The target was a single-stranded DNA binding protein with an Ssb-like OB fold, represented by this sequence: MLSEVLSLAKINELKIGMRNVSLRAKIVELPEPRSVKTKLGYKTQVATATVEDESGKIKLTLWGKQMQKIGEGDTVEIRGGYLTEFRGELQLNVAREGEIKAIR

The starting binder was a 119-residue nanobody (VHH): QVQLVESGGGLVQAGGSLRLSCGASGTISSINRMGWYRQASGKQRELVASISIDGRIYYADSVKGRFTISRDNAKNTVYLQMNSLKPEDTAVYYCKARNFDGSRWSDYWGQGTQVTVSS

The site centered on the target's K69–E72 loop, the helical M67 and Q68 before it, and the strand residues G73 and D74 after it. It extended to the target's loop around E32 and its strand residues Q45, A102 and R104. Numbering is sequential along each chain and follows no antibody scheme, and residues belong to the binder unless marked as the target's. All structures and binding effects were computed, and none was measured.

In the starting model, R33 in CDR1 and R56 in CDR2 formed salt bridges with target D74, while framework residues Y37 and L47 lay against target E72. In CDR3, R98 hydrogen-bonded to the backbone of target L30 and P31, and W105 rested on target Q45 and Q68. This design was the first lead, and each mutant was made from the current lead and compared with it.

With the starting design as the baseline, S50R in CDR2 plus R98L in CDR3 sharply lowered predicted affinity. S50 had only grazed target E72, whereas R98 had made backbone hydrogen bonds that a leucine side chain cannot supply. The mutant could not be placed reliably on the target, so either the loss of those bonds or crowding at position 50 may have been responsible.

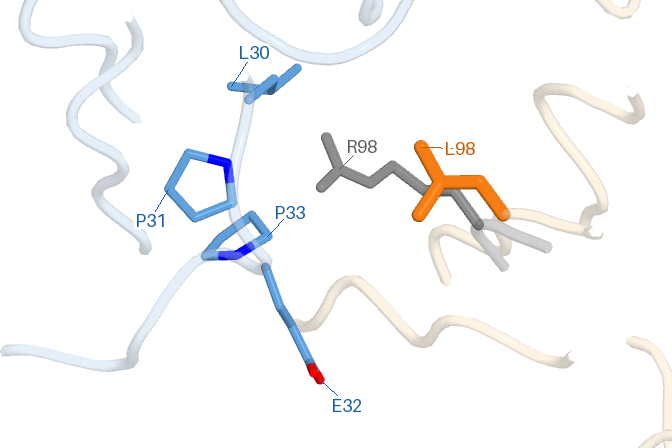
R98L beside target L30, P31, E32 and P33, with the old side chain in gray, the new one in orange and target residues in blue. The close-ups each come from a single predicted structure, whose polar contacts are dashed; the text counts only contacts that most of the models share.

Had the CDR3 mutations W105F and D107S been adopted, the target would have been held more weakly, according to the prediction. They shrank the ring lying against target Q45 and Q68 and removed a negative charge near target E32. Easing that repulsion might have been expected to help, but no dependable structure emerged to show why the pair did not.

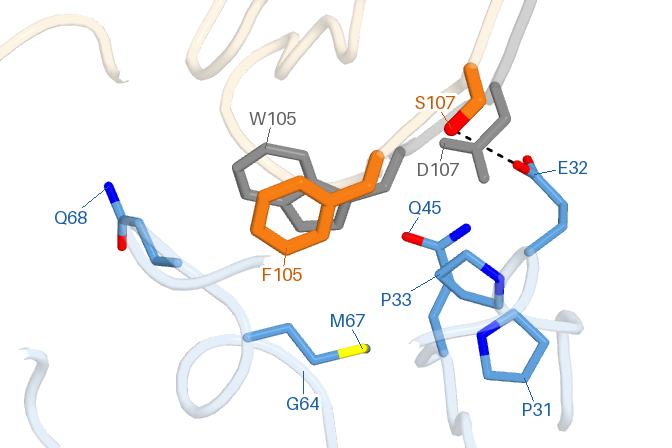
W105F and D107S with target E32, Q45, M67 and Q68.

The binder bearing R56F in CDR2 and R104Q in CDR3 was predicted to stick less well than the current lead. Phenylalanine could reproduce neither the salt bridge from R56 to target D74 nor its hydrogen bond to the backbone of target K69. Binder R104 had bonded to target S35. The new contacts were uncertain, and either mutation could have carried the cost.

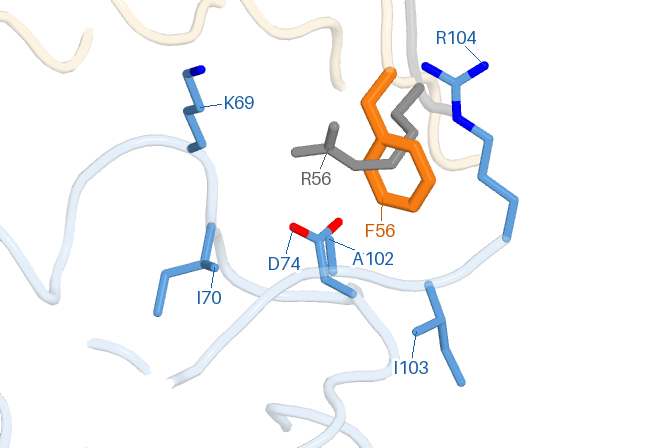
R56F among target K69, D74, A102 and R104.

Relative to the current lead, R104I with D107T reduced computed affinity. Isoleucine had no polar side chain to offer target S35, and threonine removed the charge beside target E32. Both are branched close to the backbone and may have altered the shape of CDR3, though the modelled complex was too uncertain to tell.

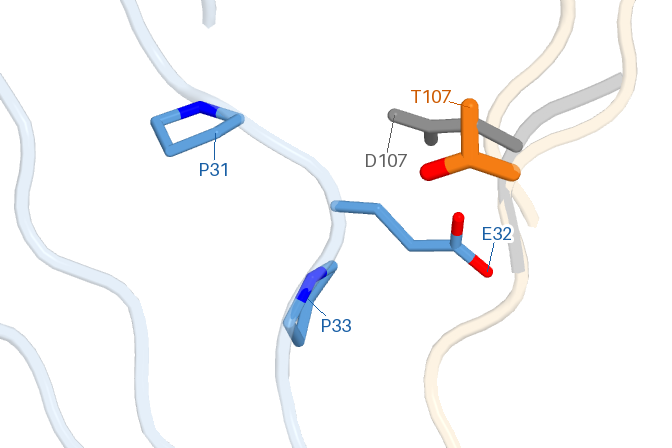
D107T next to target P31, E32 and P33.

Adopting R33Q and D107S was predicted to loosen the hold on the target. R33 had lain against target G71 and paired with target D74, and the shorter, neutral glutamine could not form that salt bridge. No clear binding arrangement was found, but losing the charge pair plausibly outweighed any relief of repulsion at position 107.

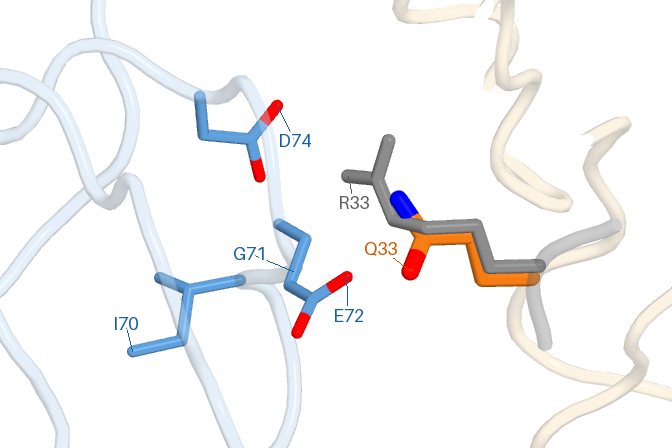
R33Q near target I70, G71, E72 and D74.

The mutant carrying S103Y and S106A in CDR3 bound worse than the current lead in the model. The serines had made only glancing contact, S103 with target Q45 and S106 with target E32. Those contacts did not explain the decline, and the mutant's own position on the target was unresolved.

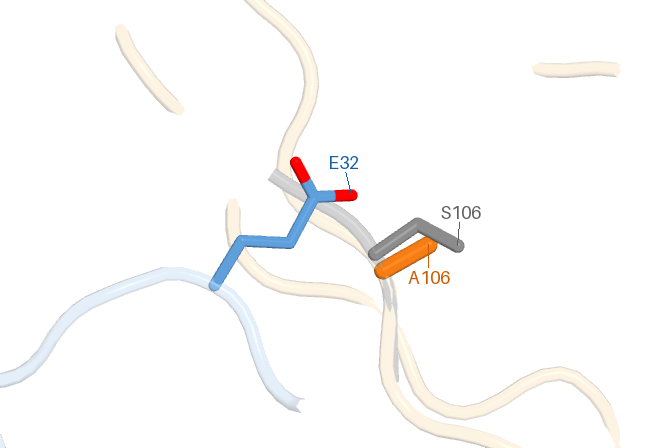
S106A beside target E32.

Against the same baseline, I28T in CDR1 with R98Y greatly reduced predicted affinity. I28 had no persistent contact with the target, which made the replacement of R98 beside target L30 and P31 the likelier cause. Tyrosine lacks arginine's flexibility and its cluster of hydrogen-bond donors, but there was no trustworthy structure to confirm this reading.

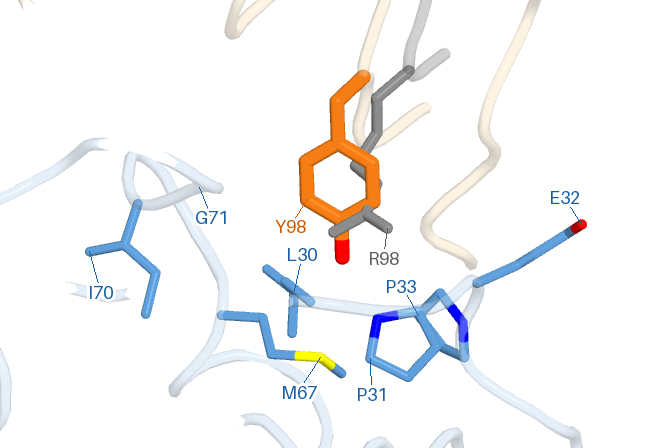
R98Y with target L30, P31, P33 and M67.

With N32Q in CDR1 and R56W adopted, the target was expected to be held about equally tightly, and the lead stayed unchanged. Q32 lost the faint contact of N32 with target K69. W56 gave up the bonds to target K69 and D74 and lay against target I103 and R104, while binder D54 gained a salt bridge to target K69. The broad ring and the new charge pair may have made up for what was lost.

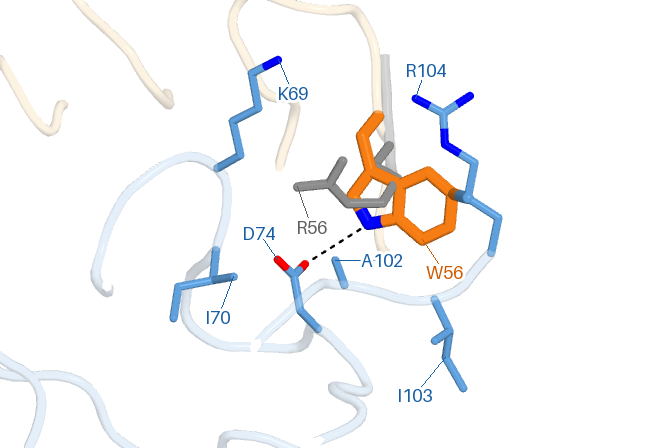
R56W among target K69, D74, I103 and R104.

The binder bearing S103D and W105M in CDR3 was predicted to stick better than the current lead, and both mutations were carried forward. M105 kept the backbone hydrogen bond to target Q45, and its packing moved from target Q45 and Q68 to target M67 and Q68. N32 gained a hydrogen bond to the backbone of target Q68. D103 made no lasting contact, where serine had brushed target Q45. Flexible methionine may have fitted the helix better than rigid tryptophan, although neither mutation was tested alone.

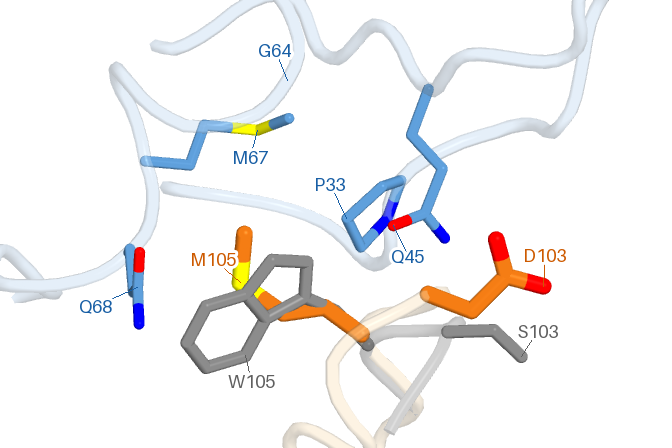
W105M and S103D with target Q45, M67 and Q68.

With this new lead as the baseline, I57Q in CDR2 plus R98A cut computed affinity steeply. I57 had only skimmed target R104, while R98 still hydrogen-bonded to the backbone of target P31. The mutant's placement was uncertain, but alanine could neither make that bond nor fill the space left by arginine.

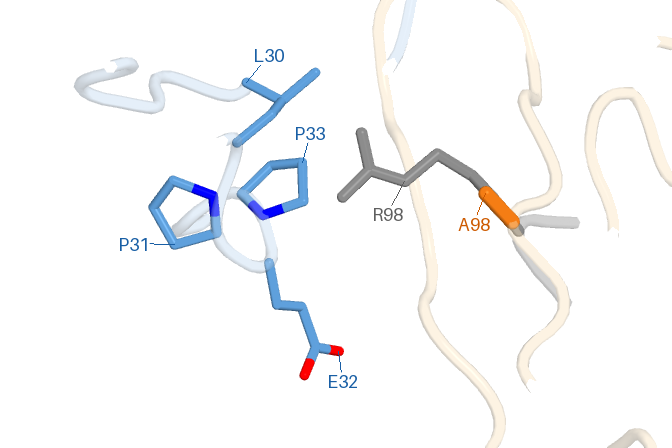
R98A near target L30, P31, E32 and P33, with the mutant laid onto the lead's pose.

Had R56Q and the CDR3 mutation F100M been kept, the predicted hold would have been weaker. Q56 lost the bonds to target K69 and D74 and scarcely reached target A102 and R104. M100 lay against target Q68 as F100 had, and new packing of R98 with target P33 and M105 with target Q45 did not make up the difference. Unlike tryptophan, glutamine seemed to offer little surface in exchange for the charge at position 56.

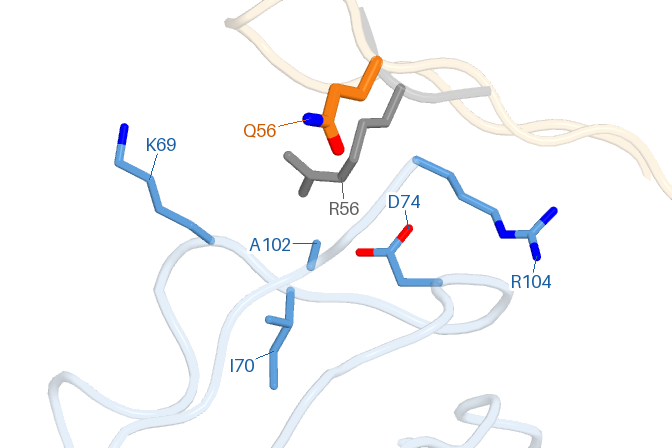
R56Q beside target K69, D74, A102 and R104.

The mutant with R98Y and M105F was predicted to bind far worse than the current lead. It replaced the arginine bonded to target P31 and put a rigid ring where methionine had met target M67 and Q68. Its contacts could not be assigned, but the size of the drop matched the earlier mutants lacking R98.

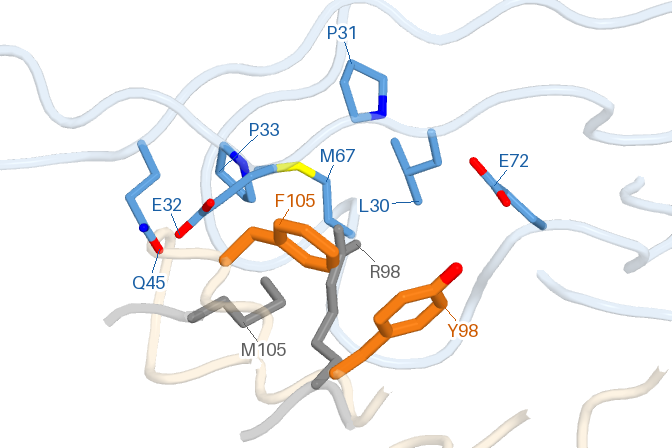
M105F and R98Y near target P31, Q45 and M67, with the mutant laid onto the lead's pose.

Compared with the current lead, S50H plus F100V greatly raised predicted affinity, and this mutant became the lead. Where serine had hardly reached target E72, H50 nestled against target G71 and E72 and hydrogen-bonded to the latter's backbone. V100 kept the contact with target Q68. Glycine leaves a loop's backbone accessible, which probably suited a compact polar ring, though the smaller residue at position 100 may also have contributed.

The binder also shifted on the target. Y37 moved its hydrogen bond from target E72 to target E32, R56 added packing against target D74, and Y58 reached target E72. N32 lost its bond to target Q68, and R33 left target G71. In this arrangement K96 paired with target E32, R98 bonded to the backbone of target M67, and D103 made a backbone hydrogen bond to target Q68.

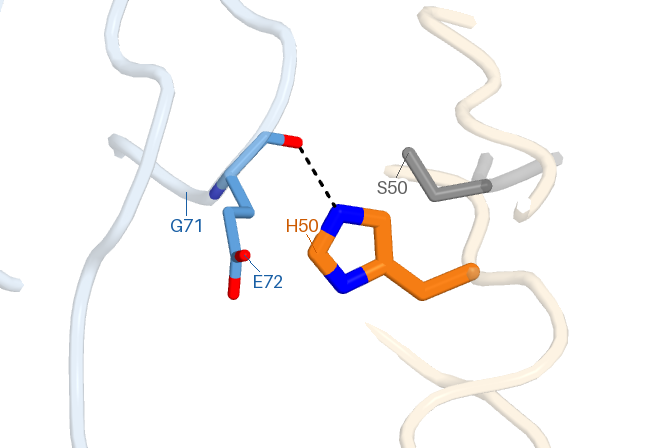
S50H beside target G71 and E72.

Taking up Y58F in CDR2 and D107N would have left the target much more weakly held, by the model's estimate. Y58 had rested against target E72 and G73, and D107 had remained near target E32. The mutations removed little more than a hydroxyl and a charge, yet no reliable complex was obtained. The old contacts did not account for so large a loss.

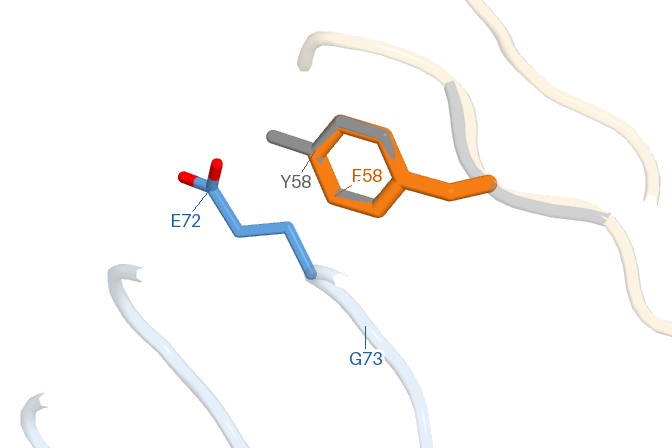
Y58F near target E72 and G73, with the mutant laid onto the lead's pose.

The binder bearing H50R and D103T was expected to stick far less well than the current lead. Threonine could in principle have kept the backbone bond to target Q68, whereas arginine replaced the ring fitted against target G71 and E72 with a long, charged chain. No firm placement emerged, but both mutants containing R50 fared badly, suggesting limited room there.

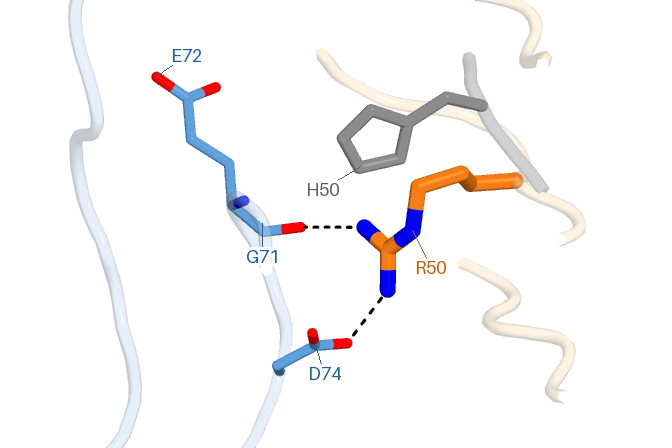
H50R with target G71, E72 and D74.

Set against the current lead, the CDR1 mutations N32D and R33I strongly lowered modelled affinity. D32 stayed against target K69 and bonded to its backbone, while I33 lay on target K69 and I70 without the salt bridge to target D74. H50 gained a hydrogen bond to target D74 but lost its packing with target E72, and Y37 let go of target E32. The new contacts apparently could not replace the charge pair and the arrangement around it.

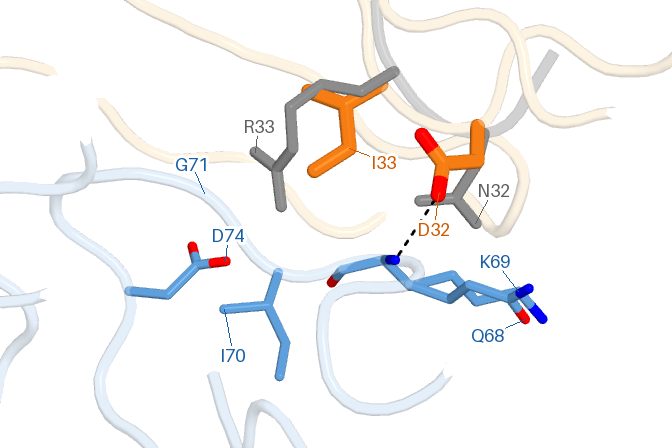
R33I and N32D among target Q68, K69, I70 and D74.

Had N32Q and the CDR3 mutation K96N been adopted, the predicted grip would have been far weaker. N32 had rested on target K69, and K96 had formed a salt bridge with target E32 that short, neutral asparagine could not make. The new contacts were unresolved. Because N32Q had been tolerated earlier, albeit in another background, K96N was the likelier cause.

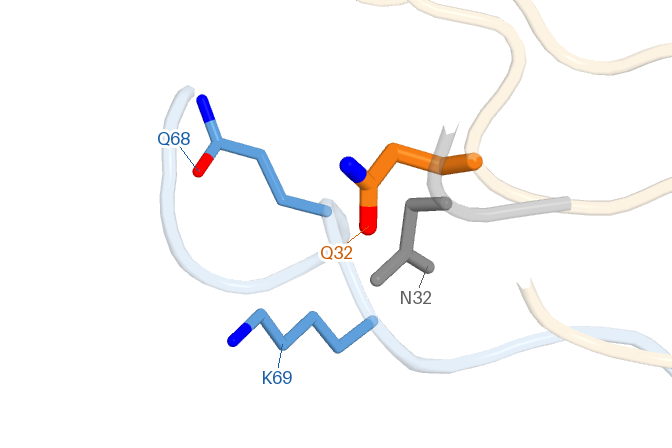
N32Q next to target Q68 and K69.

The mutant carrying R98F and D107S was computed to bind worse than the current lead. F98 lay against target P33 and Q68 but lacked arginine's bond to the backbone of target M67. S107 turned a like-charge encounter with target E32 into a hydrogen bond. Elsewhere, R33 lost its salt bridge to target D74, and Y37 and D103 lost their hydrogen bonds, so the local gains seemed to come at the expense of the wider interface.

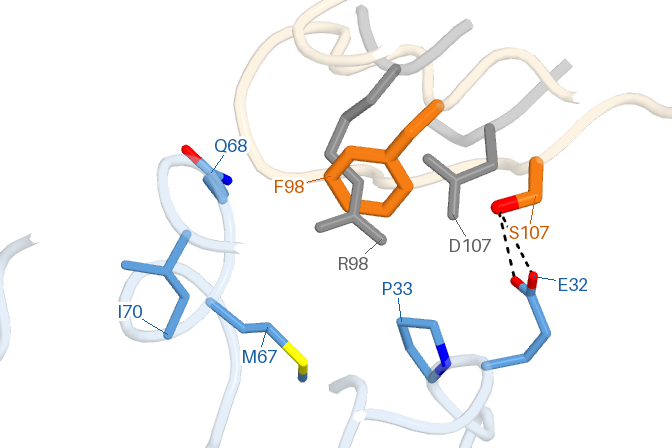
R98F and D107S with target E32, P33, M67 and Q68.

With the current lead as the baseline, R33Y plus R104Q lowered predicted affinity by a large margin. Y33 lay along target K69, I70 and G71 and hydrogen-bonded to target D74 and the backbone of target K69. Q104 met target Q45, where arginine had only brushed target Q68. However, the salt bridge from position 33 was gone, along with the packing of H50 against target G71 and of R56 against target D74. Extra neutral contacts again appeared to be a poor substitute for the charge.

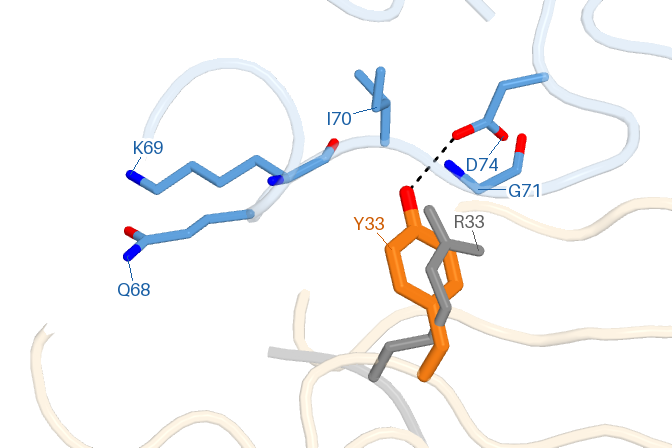
R33Y among target K69, I70, G71 and D74.

The best design overall carried S50H, F100V, S103D and W105M. It was predicted to bind far better than the starting nanobody, with moderate confidence in the modelled interface. Its sequence was: QVQLVESGGGLVQAGGSLRLSCGASGTISSINRMGWYRQASGKQRELVAHISIDGRIYYADSVKGRFTISRDNAKNTVYLQMNSLKPEDTAVYYCKARNVDGDRMSDYWGQGTQVTVSS

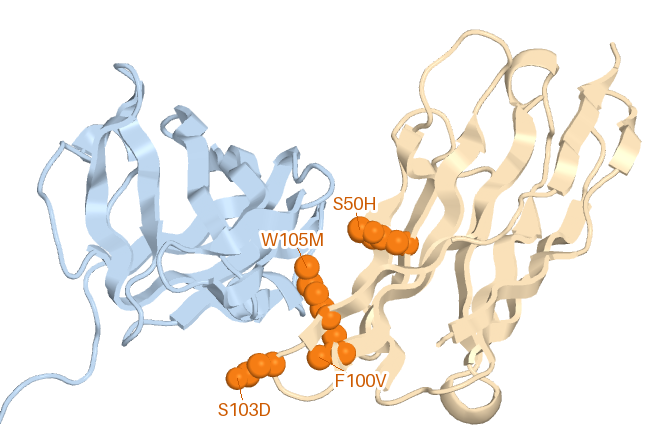
The whole final complex, with the target in pale blue, the binder in pale orange and the side chains that differ from the start as orange spheres.

Taken together, the predictions favored a binder that met the target's acidic residues with positive charges: R33 and R56 at target D74, and K96 at target E32. They also favored hydrogen-bond donors facing exposed backbone, namely a compact histidine at position 50 by target G71 and E72 and an arginine at position 98 by target M67. Modest nonpolar side chains, V100 and M105, suited the target's helix. L47 and Y58 supplied packing around target E72, and Y37 offered a hydrogen bond to target E32.

Because the mutations came in pairs, the preferences at single positions remained inferences. The predictions went against every mutant that replaced R33 or R98, even when new contacts formed, and against those with arginine at position 50 or phenylalanine at position 105. Of the replacements for R56, only tryptophan was tolerated. Every mutant that removed D107 also fell behind, so the predictions favored leaving it in place despite the like charge of target E32, and improving the fit around the existing salt bridges and backbone bonds without trading them for packing.